Interviewer: How does a nanobody grip a site where greasy side chains lie among acidic and basic ones, spread over helices, strands and loops? That is the problem this prefoldin beta-like protein poses.

The target sequence is MADQRAHMQSLTDEYQGLQTELTTLISARQKLESQQQENASVKKEFKDLDDDAKIYKLVGPVLLKQETSEAKSTVEGRLEYIEKEIKRIEESIKGIQEKSEGKKMQIMQLQNQMQPAQP

The starting nanobody is QVQLQESGGGLVQPGGSLRLSCAASGRSISTYDISWFRQAPGKEREFVAVANAGGGPPFYADSVQGRFTVSRDDAKNTVYLQMNSLKPEDTAVYYCAIAYRLGENWYFSYWGQGTQVTVSS

Structure prediction before any mutation:
């Protein structure tokens, strides 16, 4: 009884920790998806610029001219990075969901073992 | 292609007011942030204000906060800069540009040709 109660508390604590981690990962994914849309929009706008277009980057208080090819390459590199990070987070979310389901089943099994005997 | 054209500059006495216009053609600006910059002779262009798309609050440089007001009329495809309580240090060529955010960096393109504001003392 004391050992089963301690085991139940441990499983419940682990399950709650997994739910907290899942919430954190989902929030991080939403932020990256927002950044992905923002960068994709900029990529589309930069694609329409002529090679001699004047692009300036704000660095602190100063505007610096940017080569159009360098700006386009930066946008493409960021999109590739963001896509990879989203996939990594999606894999982590799947793993946490599987662990959460496993802990939920262990909790249910232990609850059944702890039921009082019926007449 | 989008083209921006500034207008409304001129000569004004200290303490006076001017309203600048940034008219866009070729594309609707309803989804774009439009920024105002200014450049005094021999100095770098400096940020003045931004009219955010989507109902976000405008932002102002500290040097113009409380004196300048930016607004937009998306139906006229135009952004305005109302400049009040003008000072000699506001003398500059004023430019508008489309602003792009990429992560924490800001990029600007489609610069207009500029409009001269002179505050005589």

Designer: Every structure and effect on binding here comes from computation, not experiment. Numbering runs sequentially along each chain, without an antibody scheme. The binder's CDR3 loop makes most of the contacts: Tyr100 and Leu102 lie against the target's helices, while Trp106 and Phe108 form backbone hydrogen bonds with a target strand. Substitutions are always in the binder, and each mutant is compared with the baseline, the best design so far.

Interviewer: I'm thinking about Y107K. Worth it?

Designer: Probably not; binding is predicted to fall. The binder's Tyr107 rests against target Phe46, Ile55, Lys57 and Gln66, whereas the lysine mutant has no reliable placement. Trading a ring for a positive charge near Lys57 may be the trouble.

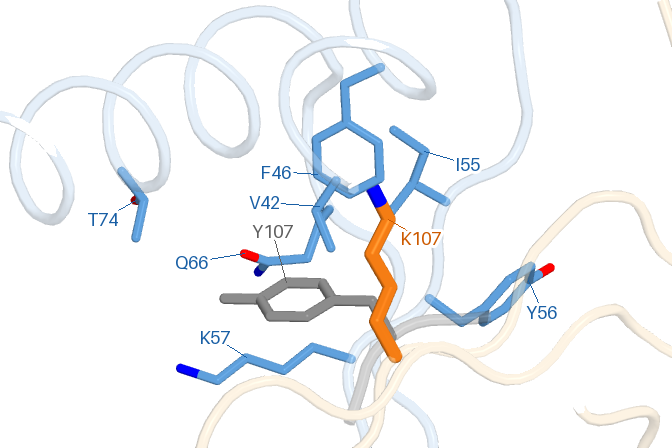
Y107K laid onto the earlier pose near target Phe46, Ile55 and Lys57, with the old side chain gray, the new one orange and target residues blue. Throughout, dashed lines are the polar contacts of just the one model drawn; only those that persist from model to model count as bonds in the text.

Interviewer: Would you expect Y107V to loosen the binder's hold?

Designer: No, the predicted hold is about the same. But the binder sits differently, with valine only grazing target Leu49, Ala53, Lys54 and Ile55, so this doesn't show that valine can do the ring's job. Tyrosine stays.

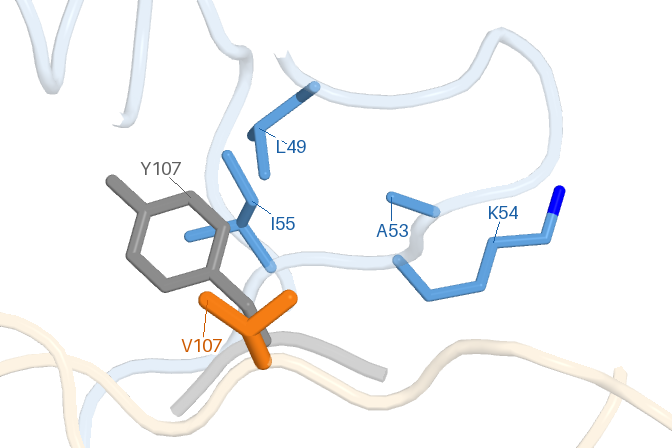
Y107V, with the old binder laid onto the new pose, near target Leu49, Ala53, Lys54 and Ile55.

Interviewer: True or false: R101Q makes a weaker binder.

Designer: True, it is predicted to be weaker. The binder's Arg101 lies against target Glu38, and with glutamine the complex becomes uncertain. Charge attraction may help here, although no salt bridge is modelled.

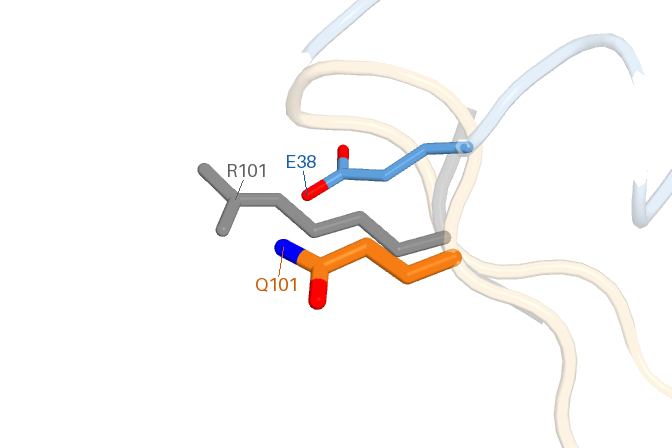
R101Q beside target Glu38.

Interviewer: What is the net effect of S109R?

Designer: No net effect is predicted. Serine hydrogen-bonds to the backbone of target Lys54; arginine instead reaches the backbone of Glu45 and leans on Leu49. Meanwhile, binder Tyr32 stops packing against Glu45, and Tyr100 against Phe46. Gains and losses seem to cancel, so serine stays.

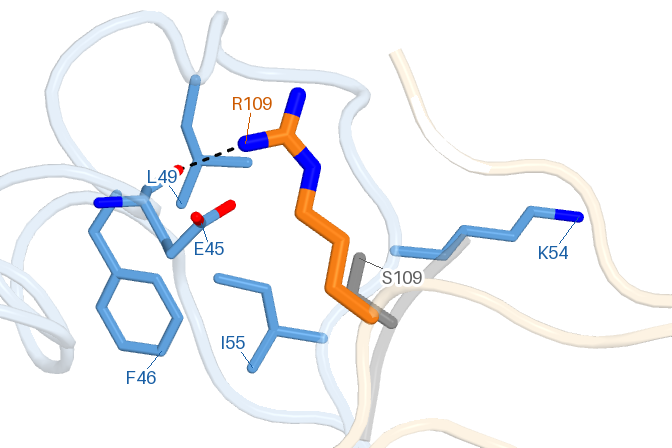
S109R among target Glu45, Leu49 and Lys54.

Interviewer: Is R27K+L102I+Y107R+Y110S predicted to strengthen or weaken binding?

Designer: Predicted to weaken it, leaving no dependable pose. It alters the binder's Arg27 salt bridge to target Glu45, Leu102's seat on the helices, Tyr107's packing and Tyr110's contact with target Leu49. No single substitution can be blamed.

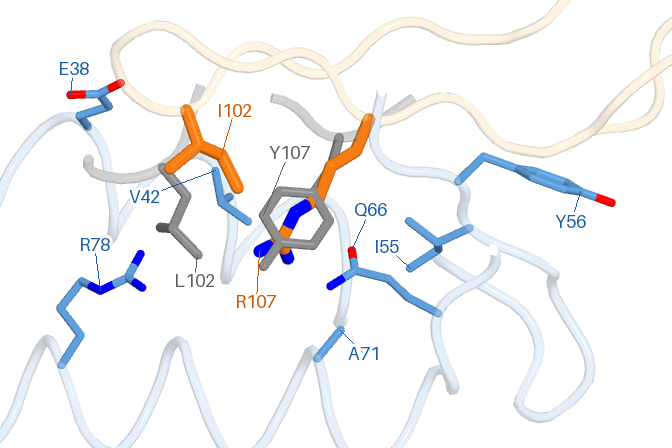
Y107R and L102I amid target Val42, Ile55, Gln66 and Arg78.

Interviewer: How about L102I alone? Worth it?

Designer: Probably, yes. A gain in binding is predicted. Leucine touches target Asn39, Val42, Val75 and Arg78; isoleucine keeps the last three and swaps polar Asn39 for Phe46. Branching nearer the backbone seems to suit this hydrophobic patch. This becomes the baseline.

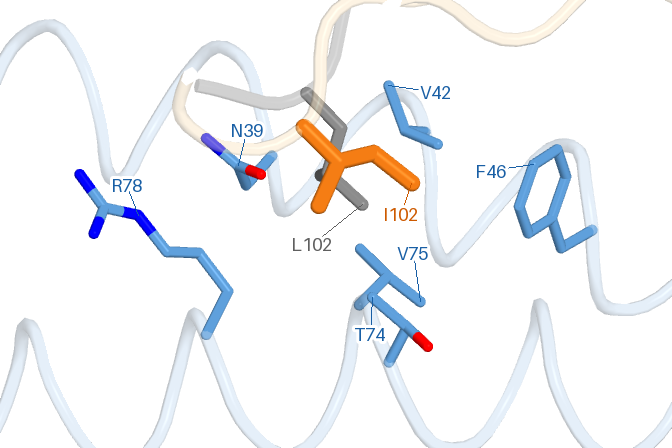
L102I against target Val42, Phe46, Val75 and Arg78.

Interviewer: Would you expect Y107D to loosen the hold?

Designer: Yes, it is predicted to loosen greatly. The tyrosine now rests on target Ile55, Lys57 and Gln66, and with aspartate no convincing pose emerges. Lys57 might seem to invite an acid, but a short, charged group is probably costly to bury beside Ile55.

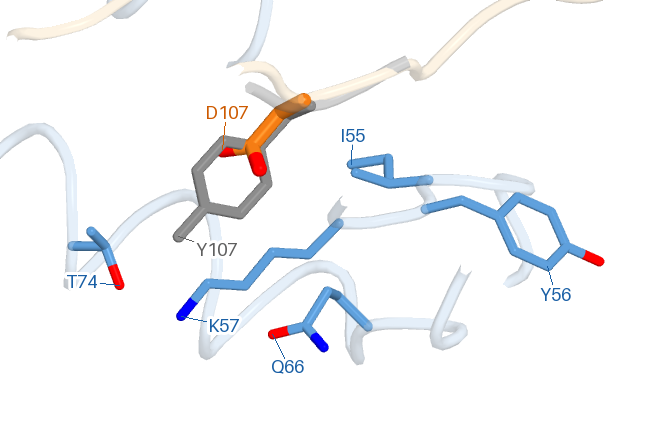
Y107D laid onto the earlier pose near target Ile55, Lys57 and Gln66.

Interviewer: True or false: G56R weakens the binder.

Designer: False; predicted binding barely shifts. Neither side chain at this CDR2 position has a lasting contact with the target. Binder Gln1 loses a hydrogen bond to the backbone of target Asp48, with little apparent cost. The baseline stands.

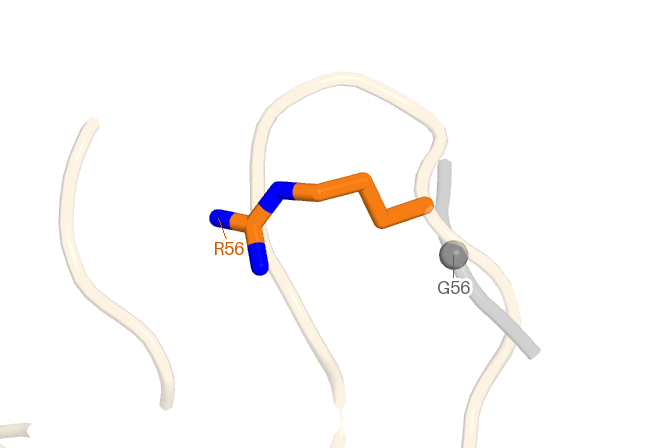
G56R, with no target residue close enough to draw.

Interviewer: What is the net effect of N105D?

Designer: Essentially none is predicted. Asparagine already lies against target Lys57, and aspartate adds a salt bridge to it. The attraction may only repay the cost of stripping water from both charges. Asparagine stays.

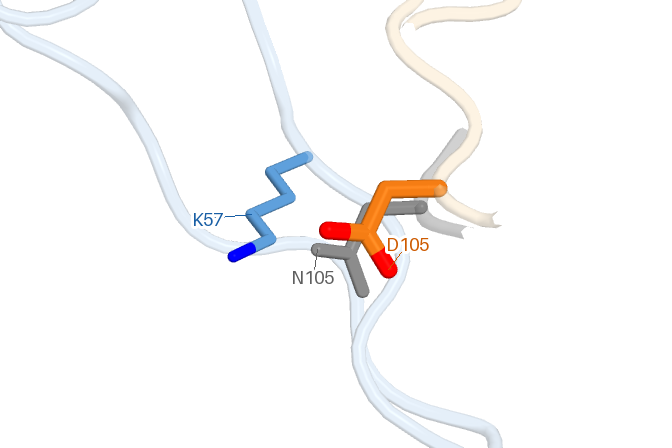
N105D beside target Lys57.

Interviewer: Does Y107F strengthen or weaken binding?

Designer: Neither; predicted binding stays about the same. Phenylalanine keeps target Ile55, Lys57 and Gln66 and adds Phe46, Ala71 and Thr74, while binder Ile102 also reaches Thr74. The hydroxyl looks dispensable, but the extra contacts bring no clear gain, so tyrosine remains.

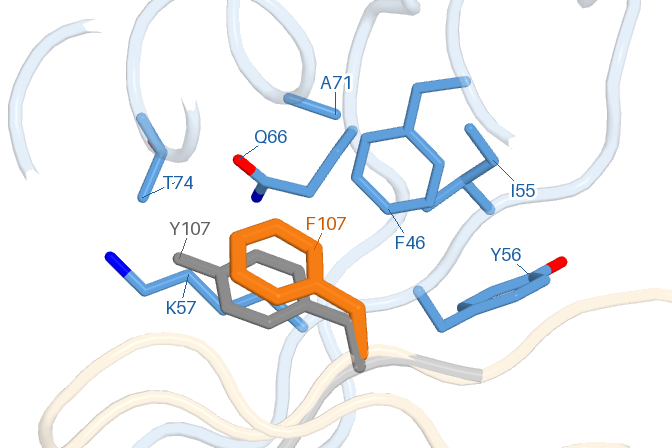
Y107F among target Phe46, Ile55, Lys57, Gln66, Ala71 and Thr74.

Interviewer: I'm considering S28T+G56R+P58S+G103T. Worth it?

Designer: Probably, yes; binding is predicted to improve. Binder positions 28, 56 and 58 make no persistent target contact before or after. Gly103 only brushes target Asn39 and Arg78, whereas threonine hydrogen-bonds to Asn39 through both backbone and side chain. That is a plausible source of the gain, but no mutant isolates it. All four substitutions enter the baseline.

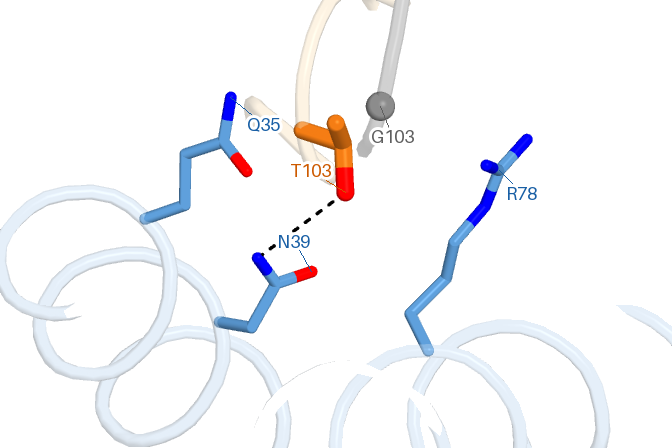
G103T near target Gln35, Asn39 and Arg78.

Interviewer: Would you expect Y100E+N105E+Y107M+Y110R to loosen the hold?

Designer: Yes, a sharp loosening is predicted, with no trustworthy pose. In the baseline, binder Tyr100 covers target Val42, Glu45 and Phe46, Asn105 and Tyr107 meet Lys57, and Tyr110 touches Leu49 and Ala53 while bonding to Asp50's backbone. Removing those rings and putting an acid near Glu45 could both hurt, but the effects can't be separated.

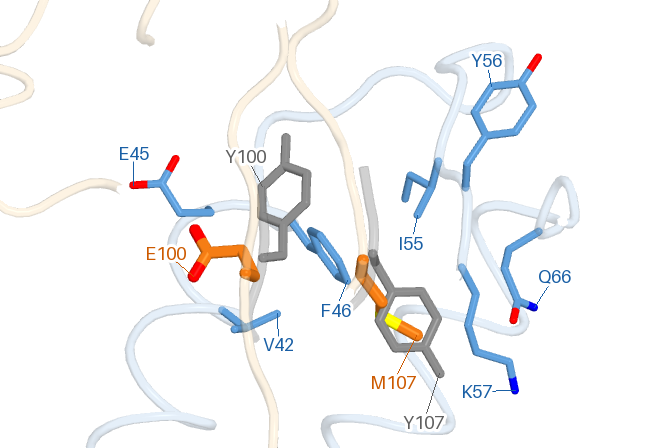
Y107M and Y100E near target Val42, Glu45, Phe46, Ile55 and Lys57.

Interviewer: True or false: Y100F makes a weaker binder.

Designer: True, the prediction is weaker binding. Both rings sit against target Val42, Glu45 and Phe46, so the contacts don't explain it. Tyrosine's hydroxyl may suit this partly polar surface, though no hydrogen bond to the target is evident.

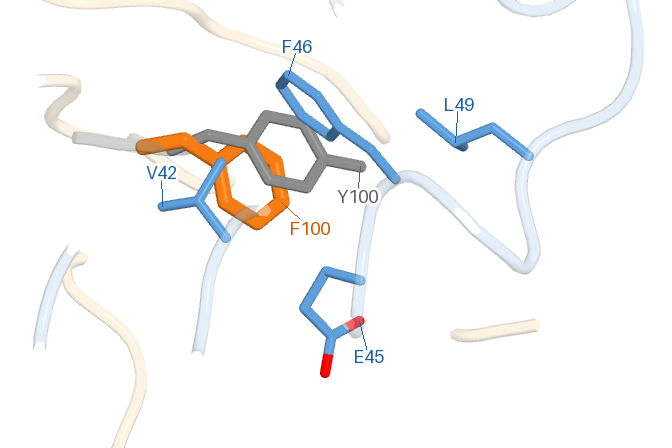
Y100F against target Val42, Glu45 and Phe46.

Interviewer: What is the net effect of Y32L?

Designer: A net gain in predicted binding. In the baseline, this CDR1 tyrosine rests against target Glu45, and leucine does the same. The contacts offer no explanation, though a more compact hydrophobic group might fit better along the glutamate's carbon chain. Leu32 joins the baseline.

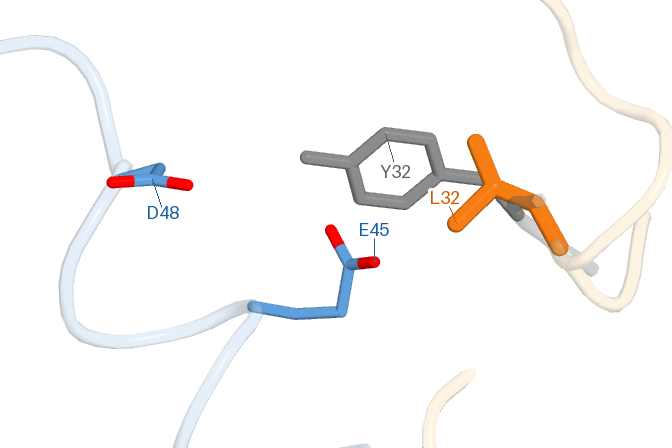
Y32L near target Glu45 and Asp48.

Interviewer: Is L32A+I102L+T103G+W106L predicted to strengthen or weaken binding?

Designer: Predicted to weaken it severely. Binder Ala32 loses target Glu45, Leu102 gives up Val42 and Phe46 for Asn39, and Gly103 forfeits the hydrogen bonds that threonine now makes with Asn39 and Arg78. Leu106 keeps the backbone bond to target Leu58 and adds packing there, but binder Tyr110 loses contact with target Asp50. The losses look widespread, with no isolated culprit.

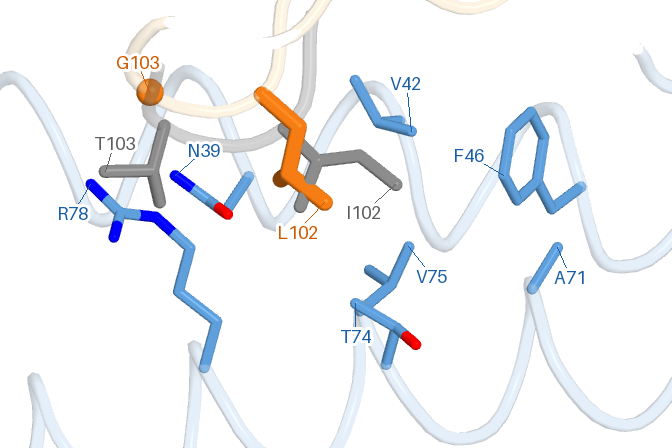
I102L and T103G near target Asn39, Val42, Phe46, Val75 and Arg78.

Interviewer: And L32D+I102T+Y107I+Y110T, is that worth it?

Designer: Probably not; binding is predicted to fall steeply, and the docking is unresolved. It puts an acid near target Glu45, makes the binder's contact with Val42 and Val75 more polar, and removes the rings beside target Ile55 and Leu49. Any of these could contribute.

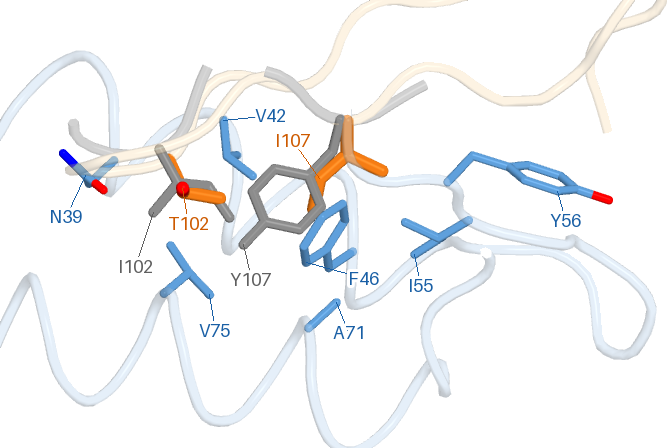
Y107I and I102T laid onto the earlier pose near target Val42, Phe46, Ile55 and Val75.

Interviewer: Would you expect Y107W to loosen the hold?

Designer: Yes, by a large predicted margin. Tryptophan keeps tyrosine's contacts and adds target Phe46, Ala71 and Thr74, and binder Trp111 gains a bond to target Lys54's backbone. However, binder Thr103 loses its hydrogen bonds to Asn39 and Arg78, and Tyr110 its bond to Asp50's backbone. Phenylalanine reaches the same residues without penalty, so the larger ring may be displacing the loop.

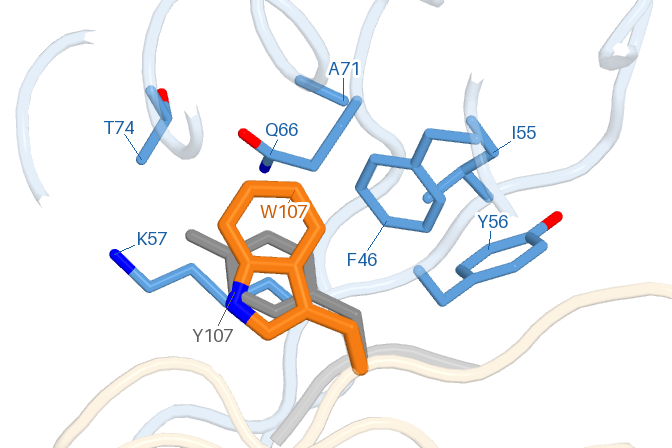
Y107W among target Phe46, Ile55, Lys57, Gln66, Ala71 and Thr74.

Interviewer: True or false: S109D weakens the binder.

Designer: True, it is predicted to be far weaker. Serine's hydrogen bond to the backbone of target Lys54 gives way to mere contact with Ile55, and binder Tyr110 loses its packing and backbone bond at target Asp50. Serine and arginine can both donate a side-chain hydrogen bond to a backbone carbonyl; aspartate cannot, which may explain the difference.

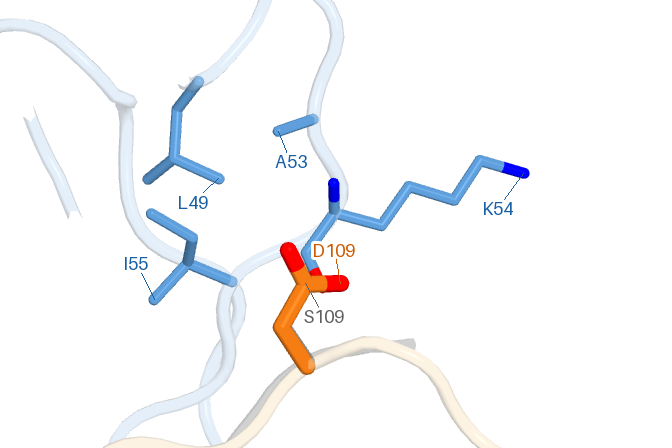
S109D near target Leu49, Ala53, Lys54 and Ile55.

Interviewer: What is the net effect of N105E?

Designer: No real change is predicted. Glutamate keeps asparagine's contact with target Lys57 and forms salt bridges to Lys57 and Arg78, while binder Gln1 gains a hydrogen bond to target Asp50. But binder Thr103 loses Arg78, suggesting that the arginine simply changes partners. Asparagine stays.

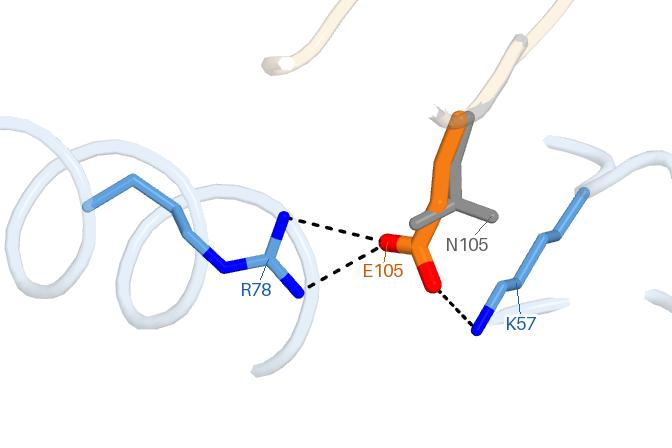
N105E beside target Lys57 and Arg78.

Interviewer: Which design comes out best overall?

Designer: The one carrying S28T+Y32L+G56R+P58S+L102I+G103T. It is predicted to bind far better than the start, with moderate confidence in the modelled interface.

Its sequence is QVQLQESGGGLVQPGGSLRLSCAASGRTISTLDISWFRQAPGKEREFVAVANAGGRPSFYADSVQGRFTVSRDDAKNTVYLQMNSLKPEDTAVYYCAIAYRITENWYFSYWGQGTQVTVSS

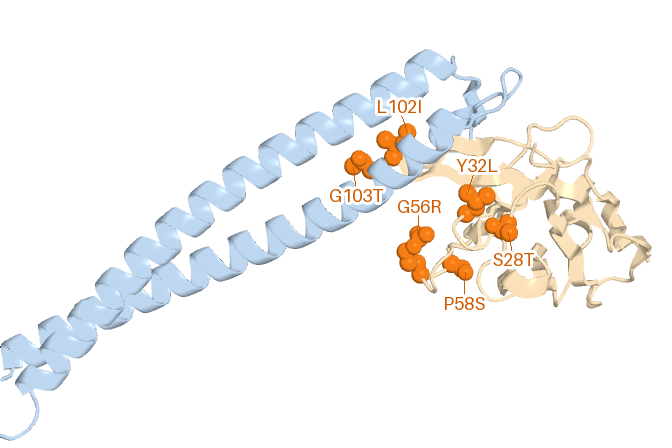
The final complex, with the target pale blue, the binder pale orange and side chains that differ from the start as orange spheres.

Interviewer: So what does this target want from a binder?

Designer: Along the helices, the predictions favor tyrosine at binder position 100 and isoleucine at 102, covering target Val42, Phe46 and Val75. They favor leucine at 32 against target Glu45, and arginine at 101. The best design also keeps binder Arg27's salt bridge to Glu45 and has threonine at 103 bonding to target Asn39 and Arg78, though neither is tested alone.

Along the strands, the modelled interface rests on backbone bonds from binder Trp106 and Phe108 to target Leu58 and Tyr56, with framework Phe37 and Trp111 covering target Leu63. The predictions favor tyrosine or phenylalanine at binder position 107 and a hydrogen-bond donor at 109, with Tyr110 left in place against target Leu49 and Asp50.

They argue against lysine, aspartate or tryptophan at 107, aspartate at 109, phenylalanine at 100 and glutamine at 101. Salt bridges from 105 bring no predicted gain, and added contacts deserve caution whenever they cost the loop its existing hydrogen bonds.